# Editing a minibinder against a bacterial gamma carbonic anhydrase family protein

The target is a bacterial protein of the gamma carbonic anhydrase family.

Target sequence: MIYQLGEKKPRIHPTAYIAPSADVIGDVKIGKYSSLWFHTLARGDVHFIRIGNYTNIQDGTMIHVTQKTAPAILGNYITVGHSAVIHGCTIHDYCLIGMGAIILDGAEIGPYTLVAAGSLVPPGFKTEGGVVIMGHPAKIKGPIGEKEKKMIQVGWQHYKENTLFFSQNLSPLSFEEATSQNKDL

Starting binder: MEDEPFDLFDIVLEARRRIKNPEQKKIWRKLFELFIKINDNETDPEKLEKLIKEFRRYAKELEELIKQ

The predicted pose of the binder on its target:
């Protein structure tokens, strides 16, 4: 559901895909061909959220902010894997955030960074970019290679295509409709 | 009028990918801080106009330094 909170209205580009079970609340801007998948939350109640172009936020991920001190800023061509916690941080272009990662207030993830699945990125952690970071707490493991760059490119391109496919082909089906022709199972 | 805030956003994001030295990073940091202020002050047209003019001035300065 997309919600206004007082005068704070989400501003979403028409080409973006917002899944039926995603919630977008308040001061949130979402750019071209970006997507929020099932059971995602972007809550711009006490600070702003900005999501750029060609950025996908996968199922179960939550984005929140800290009043006065920590907006959430996600650039372009970003993949955020399933069930991540994106809280009051900045993620630059061409990043891949692994599923289950936690990124905390004031962290700045530089361009072309891969955050490994399940990593905890502590408050104020900053990278220049072009690195793999991993762990609990996360540390720089080394530079990204061509394999990681390709994963990043394939990821956002795939979700751009999925955005179009879901926006054109997803329809609600009642339990009665789903069961009426399958009584012989 | 519609995509103006995203135009400034793209400027900040693109510049972050292009900076190479501490001098350029210092100016980029000013752009980033102005971007945040602009987003915090969207409802005050006079203050917003002043912030956008300042943002564009630093954006031009940074572009010139990157091209050197």
């Amino acid at each position: 559901m997309i919600y206004q909170l007082g005068e704070k209205k989400p501003r979403i580009h028409p080409t973006a895909y917002i899944a039926p079970s995603a919630d977008v609340i308040g001061d949130v801007k979402i750019g071209k061909y970006s997507s929020l998948w099932f059971h995602t939350l972007a809550r711009g109640d006490v600070h702003f959220i900005r999501i750029g172009n060609y950025t996908n936020i996968q199922d179960g991920t939550m984005i929140h902010v800290t009043q006065k001190t920590a907006p959430a800023i996600l650039g372009n061509y970003i993949t955020v894997g399933h069930s991540a916690v994106i809280h009051g941080c900045t993620i630059h272009d061409y990043c891949l955030i692994g599923m289950g990662a936690i990124i905390l207030d004031g962290a700045e993830i530089g361009p072309y960074t891969l955050v490994a699945a399940g990593s905890l990125v502590p408050p104020g952690f900053k990278t220049e970019g072009g690195v793999v970071i991993m762990g609990h707490p996360a540390k720089i493991k080394g530079p990204i290679g061509e394999k990681e760059k390709k994963m990043i490119q394939v990821g956002w391109q795939h979700y751009k295509e999925n955005t179009l496919f879901f926006s054109q082909n997803l329809s609600p089906l009642s339990f009665e409709e789903a069961t009426s022709q399958n009584k012989d199972l | 009028m519609e995509d103006e805030p995203f135009d400034l956003f793209d400027i900040v994001l693109e510049a972050r990918r292009r900076i190479k030295n501490p001098e350029q990073k210092k100016i980029w940091r000013k752009l980033f801080e102005l971007f945040i202020k602009i987003n915090d002050n969207e409802t005050d047209p006079e203050k917003l106009e002043k912030l956008i003019k300042e943002f564009r001035r630093y954006a031009k300065e940074l572009e010139e330094l990157i091209k050197q």

All structures here, and all gains and losses in binding, are computed rather than measured.

## 1. L13F, F32W and I36D

In the starting design, our first incumbent, L13 on helix 1 rests on target G75. On helix 2, F32 lies against target I73 and T90, and I36 against F48. What happens to binding with L13F, F32W and I36D?

It is predicted to get much weaker, and no reliable complex emerges. Larger rings may crowd the interface, and aspartate probably makes a poor partner for an aromatic face.

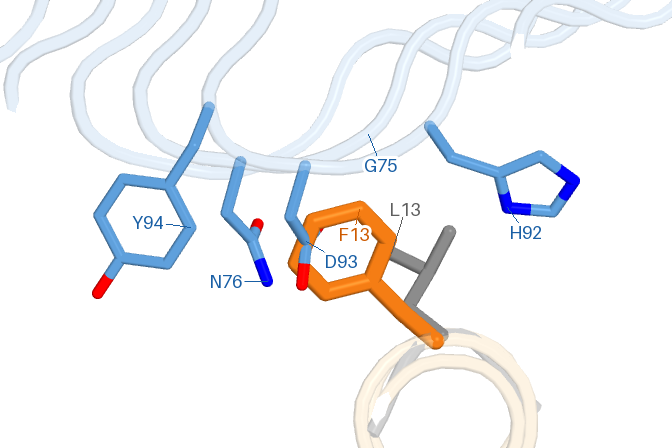
L13F overlaid on the earlier pose near target G75 and H92, with the old side chain gray, the new one orange and target residues blue. Dashes in these pictures mark polar contacts in a single prediction; the text follows the consensus of the predictions, so the two can differ.

## 2. E14Q, R16G and I36N

Binder E14 has no lasting contact, while I36 covers target F48. Binder R16 lies on target H92 and P111, hydrogen-bonds to the T127 and E128 backbone, and pairs with E128's charge. How would you characterise binding after E14Q, R16G and I36N?

Severely impaired, by prediction, with no dependable placement. Glycine offers none of arginine's reach and can loosen a helix, while asparagine puts a polar group where nonpolar packing was.

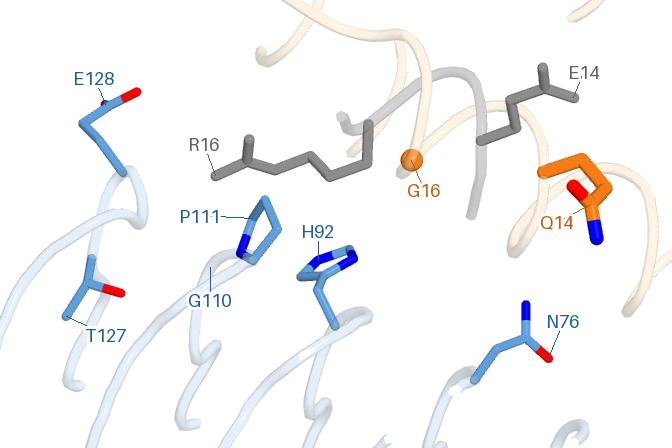
R16G and E14Q, with target H92, P111 and E128.

## 3. R16Q, K25R and F35L

Binder R16 and K25 both form salt bridges with target E128, and F35 grazes I73. How should R16Q, K25R and F35L affect complex formation?

It is predicted to be strongly disfavoured, and the binder finds no convincing pose. K25R keeps its charge, so the shorter, neutral glutamine is a plausible culprit, though F35L may contribute.

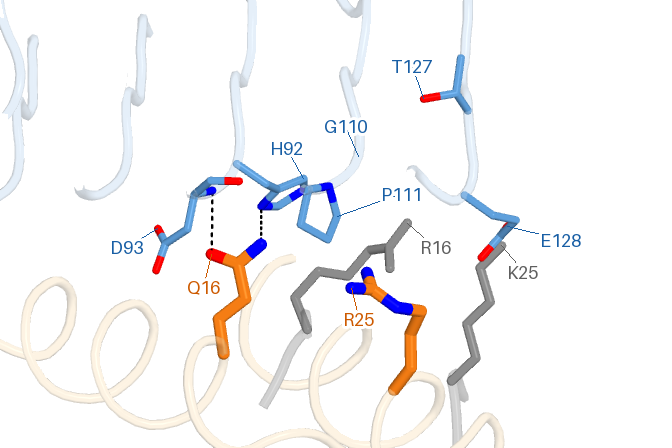
R16Q and K25R, with target H92, T127 and E128.

## 4. R16L, R17F and N39W

Beside R16 and its loop contacts, binder R17 lies on target D93, Y94 and P111, forming a salt bridge with D93. Binder N39 touches target F48 and hydrogen-bonds to R50. What happens with R16L, R17F and N39W?

Predicted binding falls sharply, and the docking is uncertain. Greasy side chains probably cannot replace the salt bridges and hydrogen bonds made here.

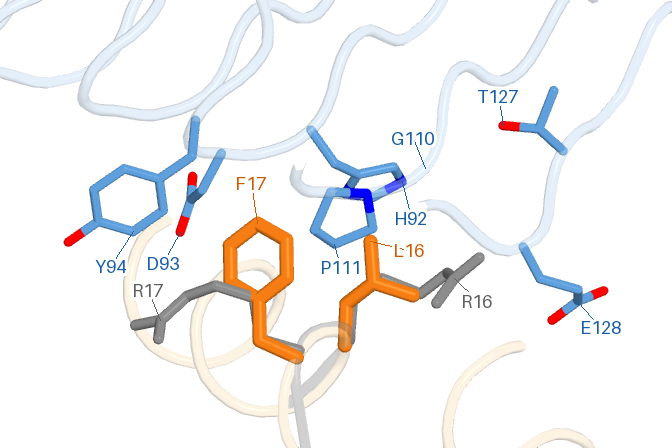
R17F and R16L overlaid on the earlier pose, near target D93, P111 and E128.

## 5. F9Q, R17P and W28N

Binder F9 sits on target R50 and I73, R17 pairs with D93, and W28 leans on H92. What binding outcome do you expect from F9Q, R17P and W28N?

Binding is predicted to be greatly impaired. Q9 keeps target I73 and hydrogen-bonds to the L74 backbone, but P17 retains only P111 and N28 loses touch. Binder R16 also trades target E128 for E108. Losing aromatic surface and putting proline in a helix are both likely costs.

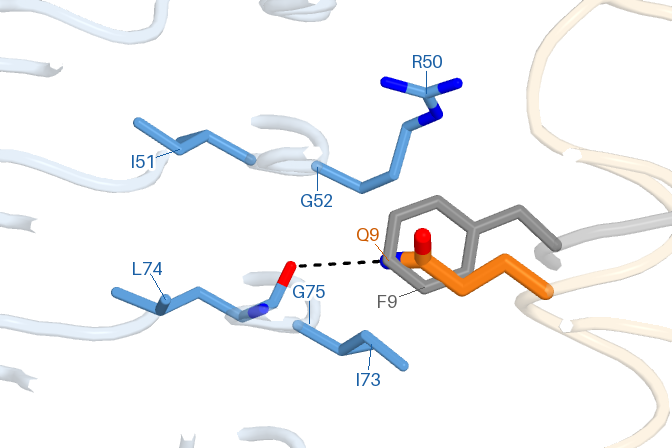
F9Q, with target R50, I73 and L74.

## 6. D10Y, R16K and F35Q

Binder D10 hydrogen-bonds to target N76, R16 reaches E128, and F35 brushes I73. Will D10Y, R16K and F35Q favour complex formation?

The prediction strongly disfavours it and yields no trustworthy pose. Lysine keeps the charge but lacks arginine's flat, multiply hydrogen-bonding tip. That may matter, although either other edit could be responsible.

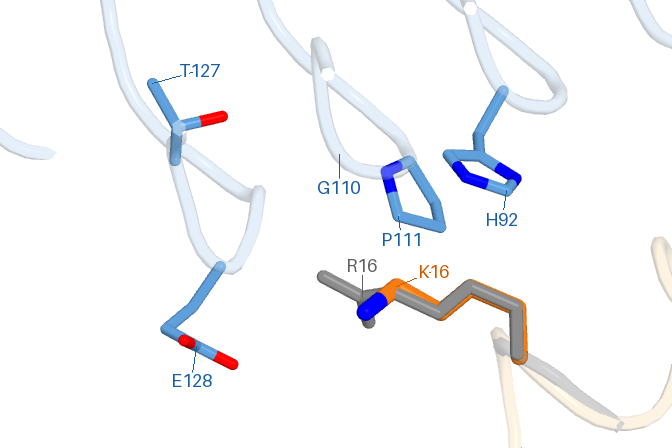
R16K overlaid on the earlier pose, near target H92, P111 and E128.

## 7. P5W, R29H and N39E

Binder P5 skims target K29, binder R29 pairs with target E108, and N39 meets F48 and R50. What happens to binding if we go with P5W, R29H and N39E?

It is predicted to improve, and this candidate becomes the incumbent. W5 lies against target R11, while E39 keeps F48 and forms salt bridges with target K29 and R50. Binder D40 also reaches F48. Added ring surface and an acid facing basic residues plausibly outweigh two losses: H29 hardly reaches target E108, and D10 releases N76.

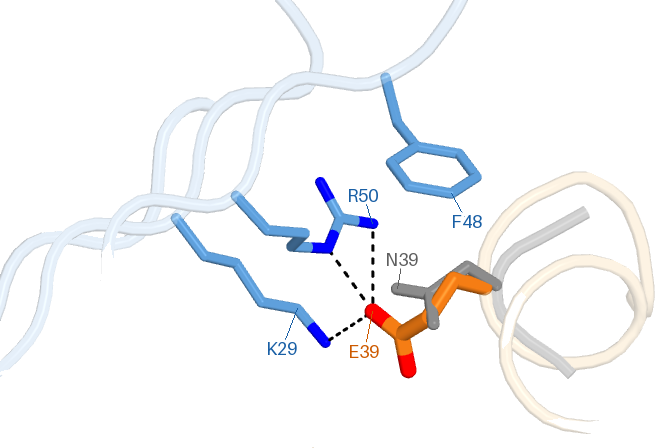
N39E, with target K29, F48 and R50.

## 8. E2M, F6W and R17K

In the incumbent, loop residue E2 grazes target H13 and K32, F6 covers G31 and G52, and R17 spans D93, Y94 and P111. How does binding fare with E2M, F6W and R17K?

It is predicted to be impaired. M2 reaches target R11 and W6 adds I30, while K17 keeps the D93 salt bridge but loses Y94. Binder E14 now sits near the like-charged target D93, and E39 stops packing against R50. These costs may exceed the value of the new contacts.

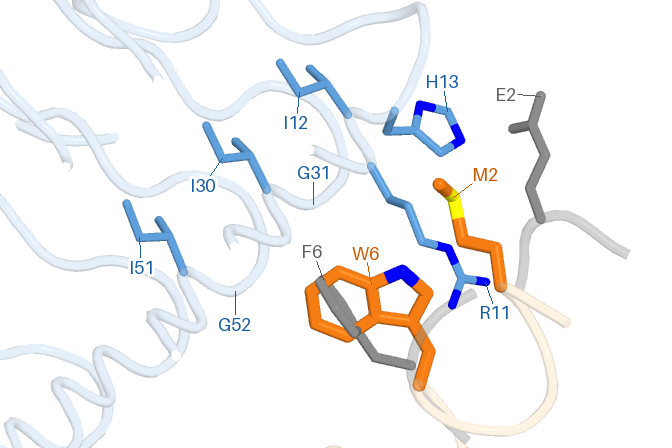
F6W and E2M, with target R11, I30, G31 and G52.

## 9. F9M, R16N and I36L

Binder F9 rests on target R50 and I73, R16 extends across H92 and P111 to E128, and I36 touches F48 and I73. What do F9M, R16N and I36L do to complex formation?

It is expected to be heavily disfavoured. M9 and L36 make only glancing contacts, and N16 hydrogen-bonds to target H92 but misses P111 and E128. Shape and reach seem to matter even when an edit preserves nonpolar character.

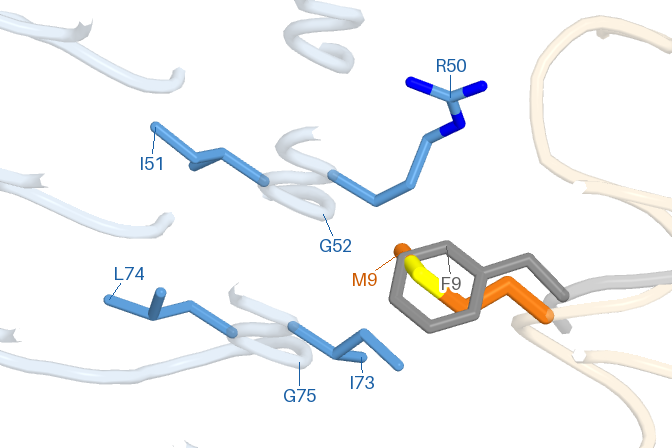
F9M, with target R50, G52 and I73.

## 10. H29R, F35W and E39N

Binder H29 hardly reaches target E108, F35 just brushes I73, and E39 pairs with target K29 and R50. What happens with H29R, F35W and E39N?

Predicted binding improves, giving a new incumbent that carries W5 forward and restores the original R29 and N39. W35 spreads over target F48, R50 and I73, probably filling space that phenylalanine left open. R29 regains target E108, despite lying near the positive K126, and N39 hydrogen-bonds to R50. Binder D10 recovers target N76, and E42 pairs with target K29, though near the negative D27. The gain belongs to the edits jointly.

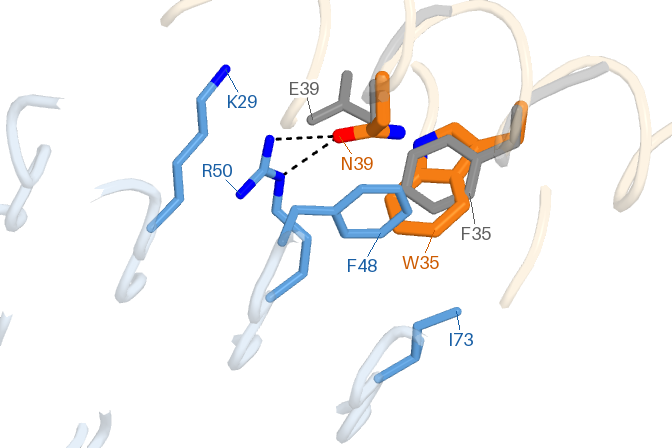
E39N and F35W, with target K29, F48, R50 and I73.

## 11. K25M, W28F and R29I

On helix 2, binder K25 grazes target E128, W28 rests on H92, and R29 pairs with E108. How would you characterise binding with K25M, W28F and R29I?

Impaired, according to the prediction. M25 and I29 make no persistent contact, and F28 only skims target H92. The smaller ring and missing salt bridge probably loosen this end of the helix.

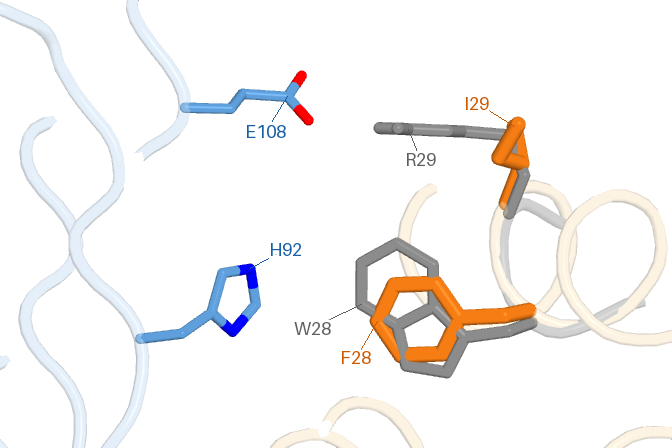
W28F and R29I, with target H92 and E108.

## 12. F6Y, R16Y and W28F

Binder F6 lies on target I30 and G31, R16 hydrogen-bonds to the E128 backbone, and W28 meets H92. How should complex formation respond to F6Y, R16Y and W28F?

It is predicted to be strongly disfavoured. Y6 shifts to hydrogen-bond with target N53, and Y16 keeps H92 and P111 but loses E128. F28 loses steady contact, and the unedited R17 slips off target D93 and Y94. A ring at 16 seems to reproduce only arginine's packing role.

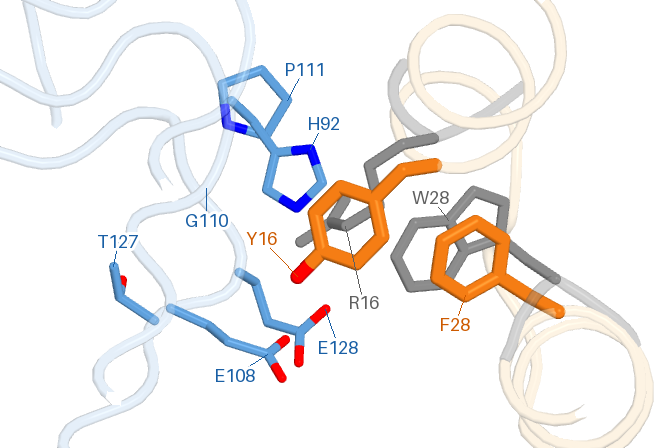
R16Y and W28F, with target H92, P111 and E128.

## 13. F6L, W28V and N39F

Binder F6 covers target I30 and G31, W28 covers H92, and N39 hydrogen-bonds to R50. What happens if we choose F6L, W28V and N39F?

Binding is predicted to get far weaker, with no credible docked arrangement. Leucine and valine give up broad aromatic faces, and phenylalanine cannot make asparagine's hydrogen bond, so any of them could contribute.

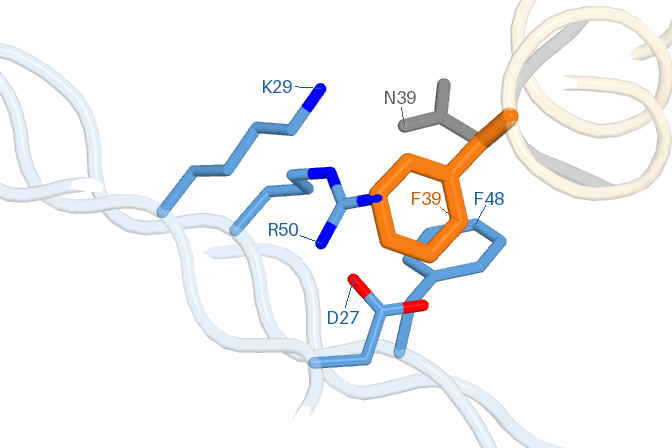
N39F overlaid on the earlier pose, near target F48 and R50.

## 14. E2V, F9M and R17G

Binder E2 has no stable partner, F9 sits on target R50, G52 and I73, and R17 pairs with D93. What is the binding outcome of E2V, F9M and R17G?

A large impairment is predicted. V2 reaches target R11 and M9 settles on R50 and I51, but G17 merely grazes P111. Binder W35 also loses target F48. Removing the D93 salt bridge and its surrounding packing is probably expensive.

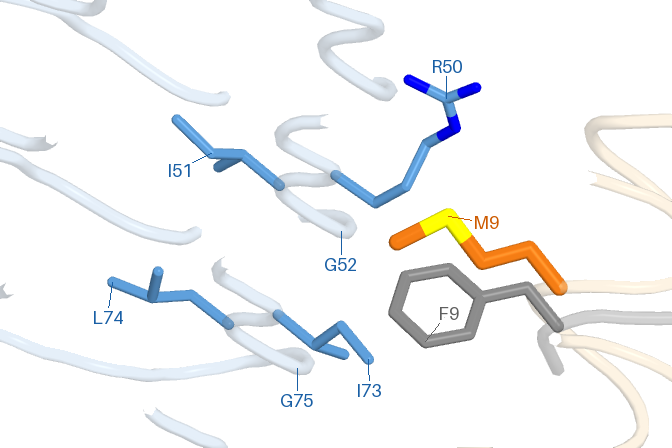
F9M, with target R50, I51 and I73.

## 15. E2R, D10E and R16N

Binder E2 remains unengaged, D10 hydrogen-bonds to target N76, and R16 spans H92, P111 and the E128 backbone. What is the effect of E2R, D10E and R16N on complex formation?

It is predicted to be greatly disfavoured. R2 finds no partner and E10 keeps target N76, but N16 holds only a hydrogen bond to H92. Binder F9 also leaves target R50. With the other edited positions keeping their roles, lost reach at 16 is the likeliest explanation.

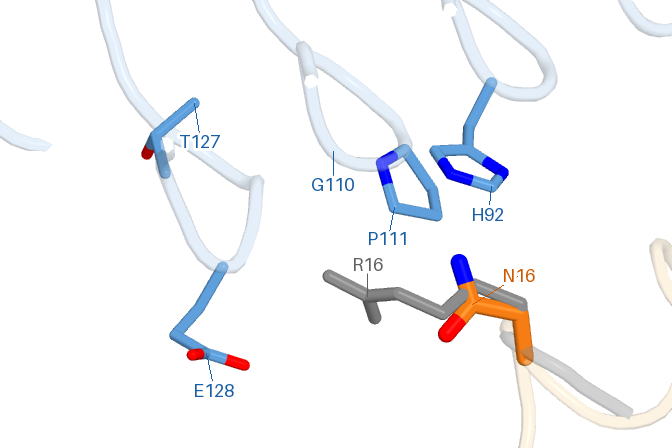
R16N, with target H92, P111 and E128.

## 16. F9M, L13H and W35F

Binder F9 and W35 both lie on target R50 and I73, W35 also covers F48, and L13 rests on G75. What happens with F9M, L13H and W35F?

Predicted binding gets weaker. H13 adds a hydrogen bond to target H92, but M9 leaves I73 and F35 retains only I73. The new polar contact apparently cannot repay the reduced aromatic coverage.

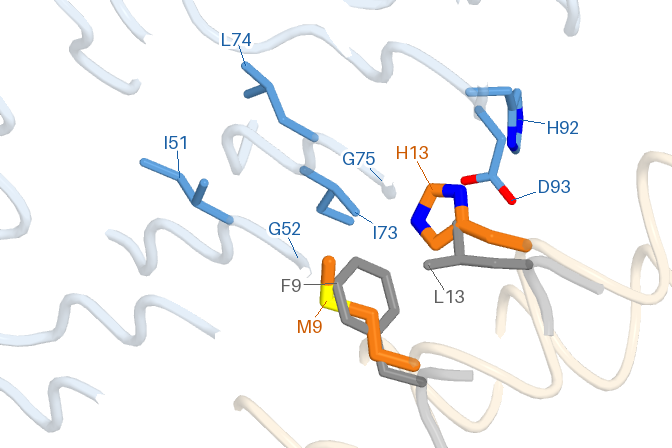
F9M and L13H, with target I51, I73, G75 and H92.

## What this target wants

The best design overall is candidate 10, which has a confidently modelled interface and is predicted to bind better than the start. It differs from the start only by P5W and F35W, neither tested alone, and W5 now rests on target K29.

Final binder: MEDEWFDLFDIVLEARRRIKNPEQKKIWRKLFELWIKINDNETDPEKLEKLIKEFRRYAKELEELIKQ

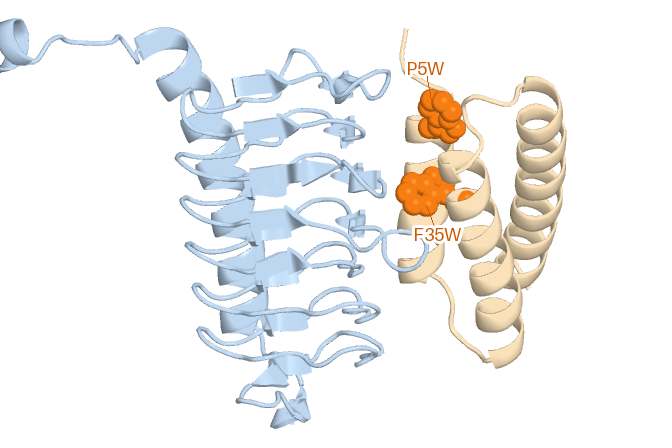
The whole final complex, with the target pale blue, the binder pale orange and side chains that differ from the start as orange spheres.

Because edits always came in groups, preferences at single positions are inferences. The predictions favour broad aromatic coverage: binder W5 and F6 along target K29 to G31, F9 and W35 around R50 and I73, and W28 on H92. Nonpolar L13, F32 and I36 complete the packing on target G75, I73 and F48.

They also favour long, positive side chains: binder R16 reaching over target H92 and P111 to the E128 backbone, and R17 pairing with D93. Every candidate that replaces either is predicted to bind less well, even with lysine. Binder R29 suits target E108 but appears less essential. Polar groups fit at binder 10, facing target N76, and at 39, where both asparagine and glutamate engage R50.

The predictions argue against shrinking the aromatic contacts, placing polar residues at 36 or bulky rings at 39, and putting glycine or proline in place of the helix 1 arginines.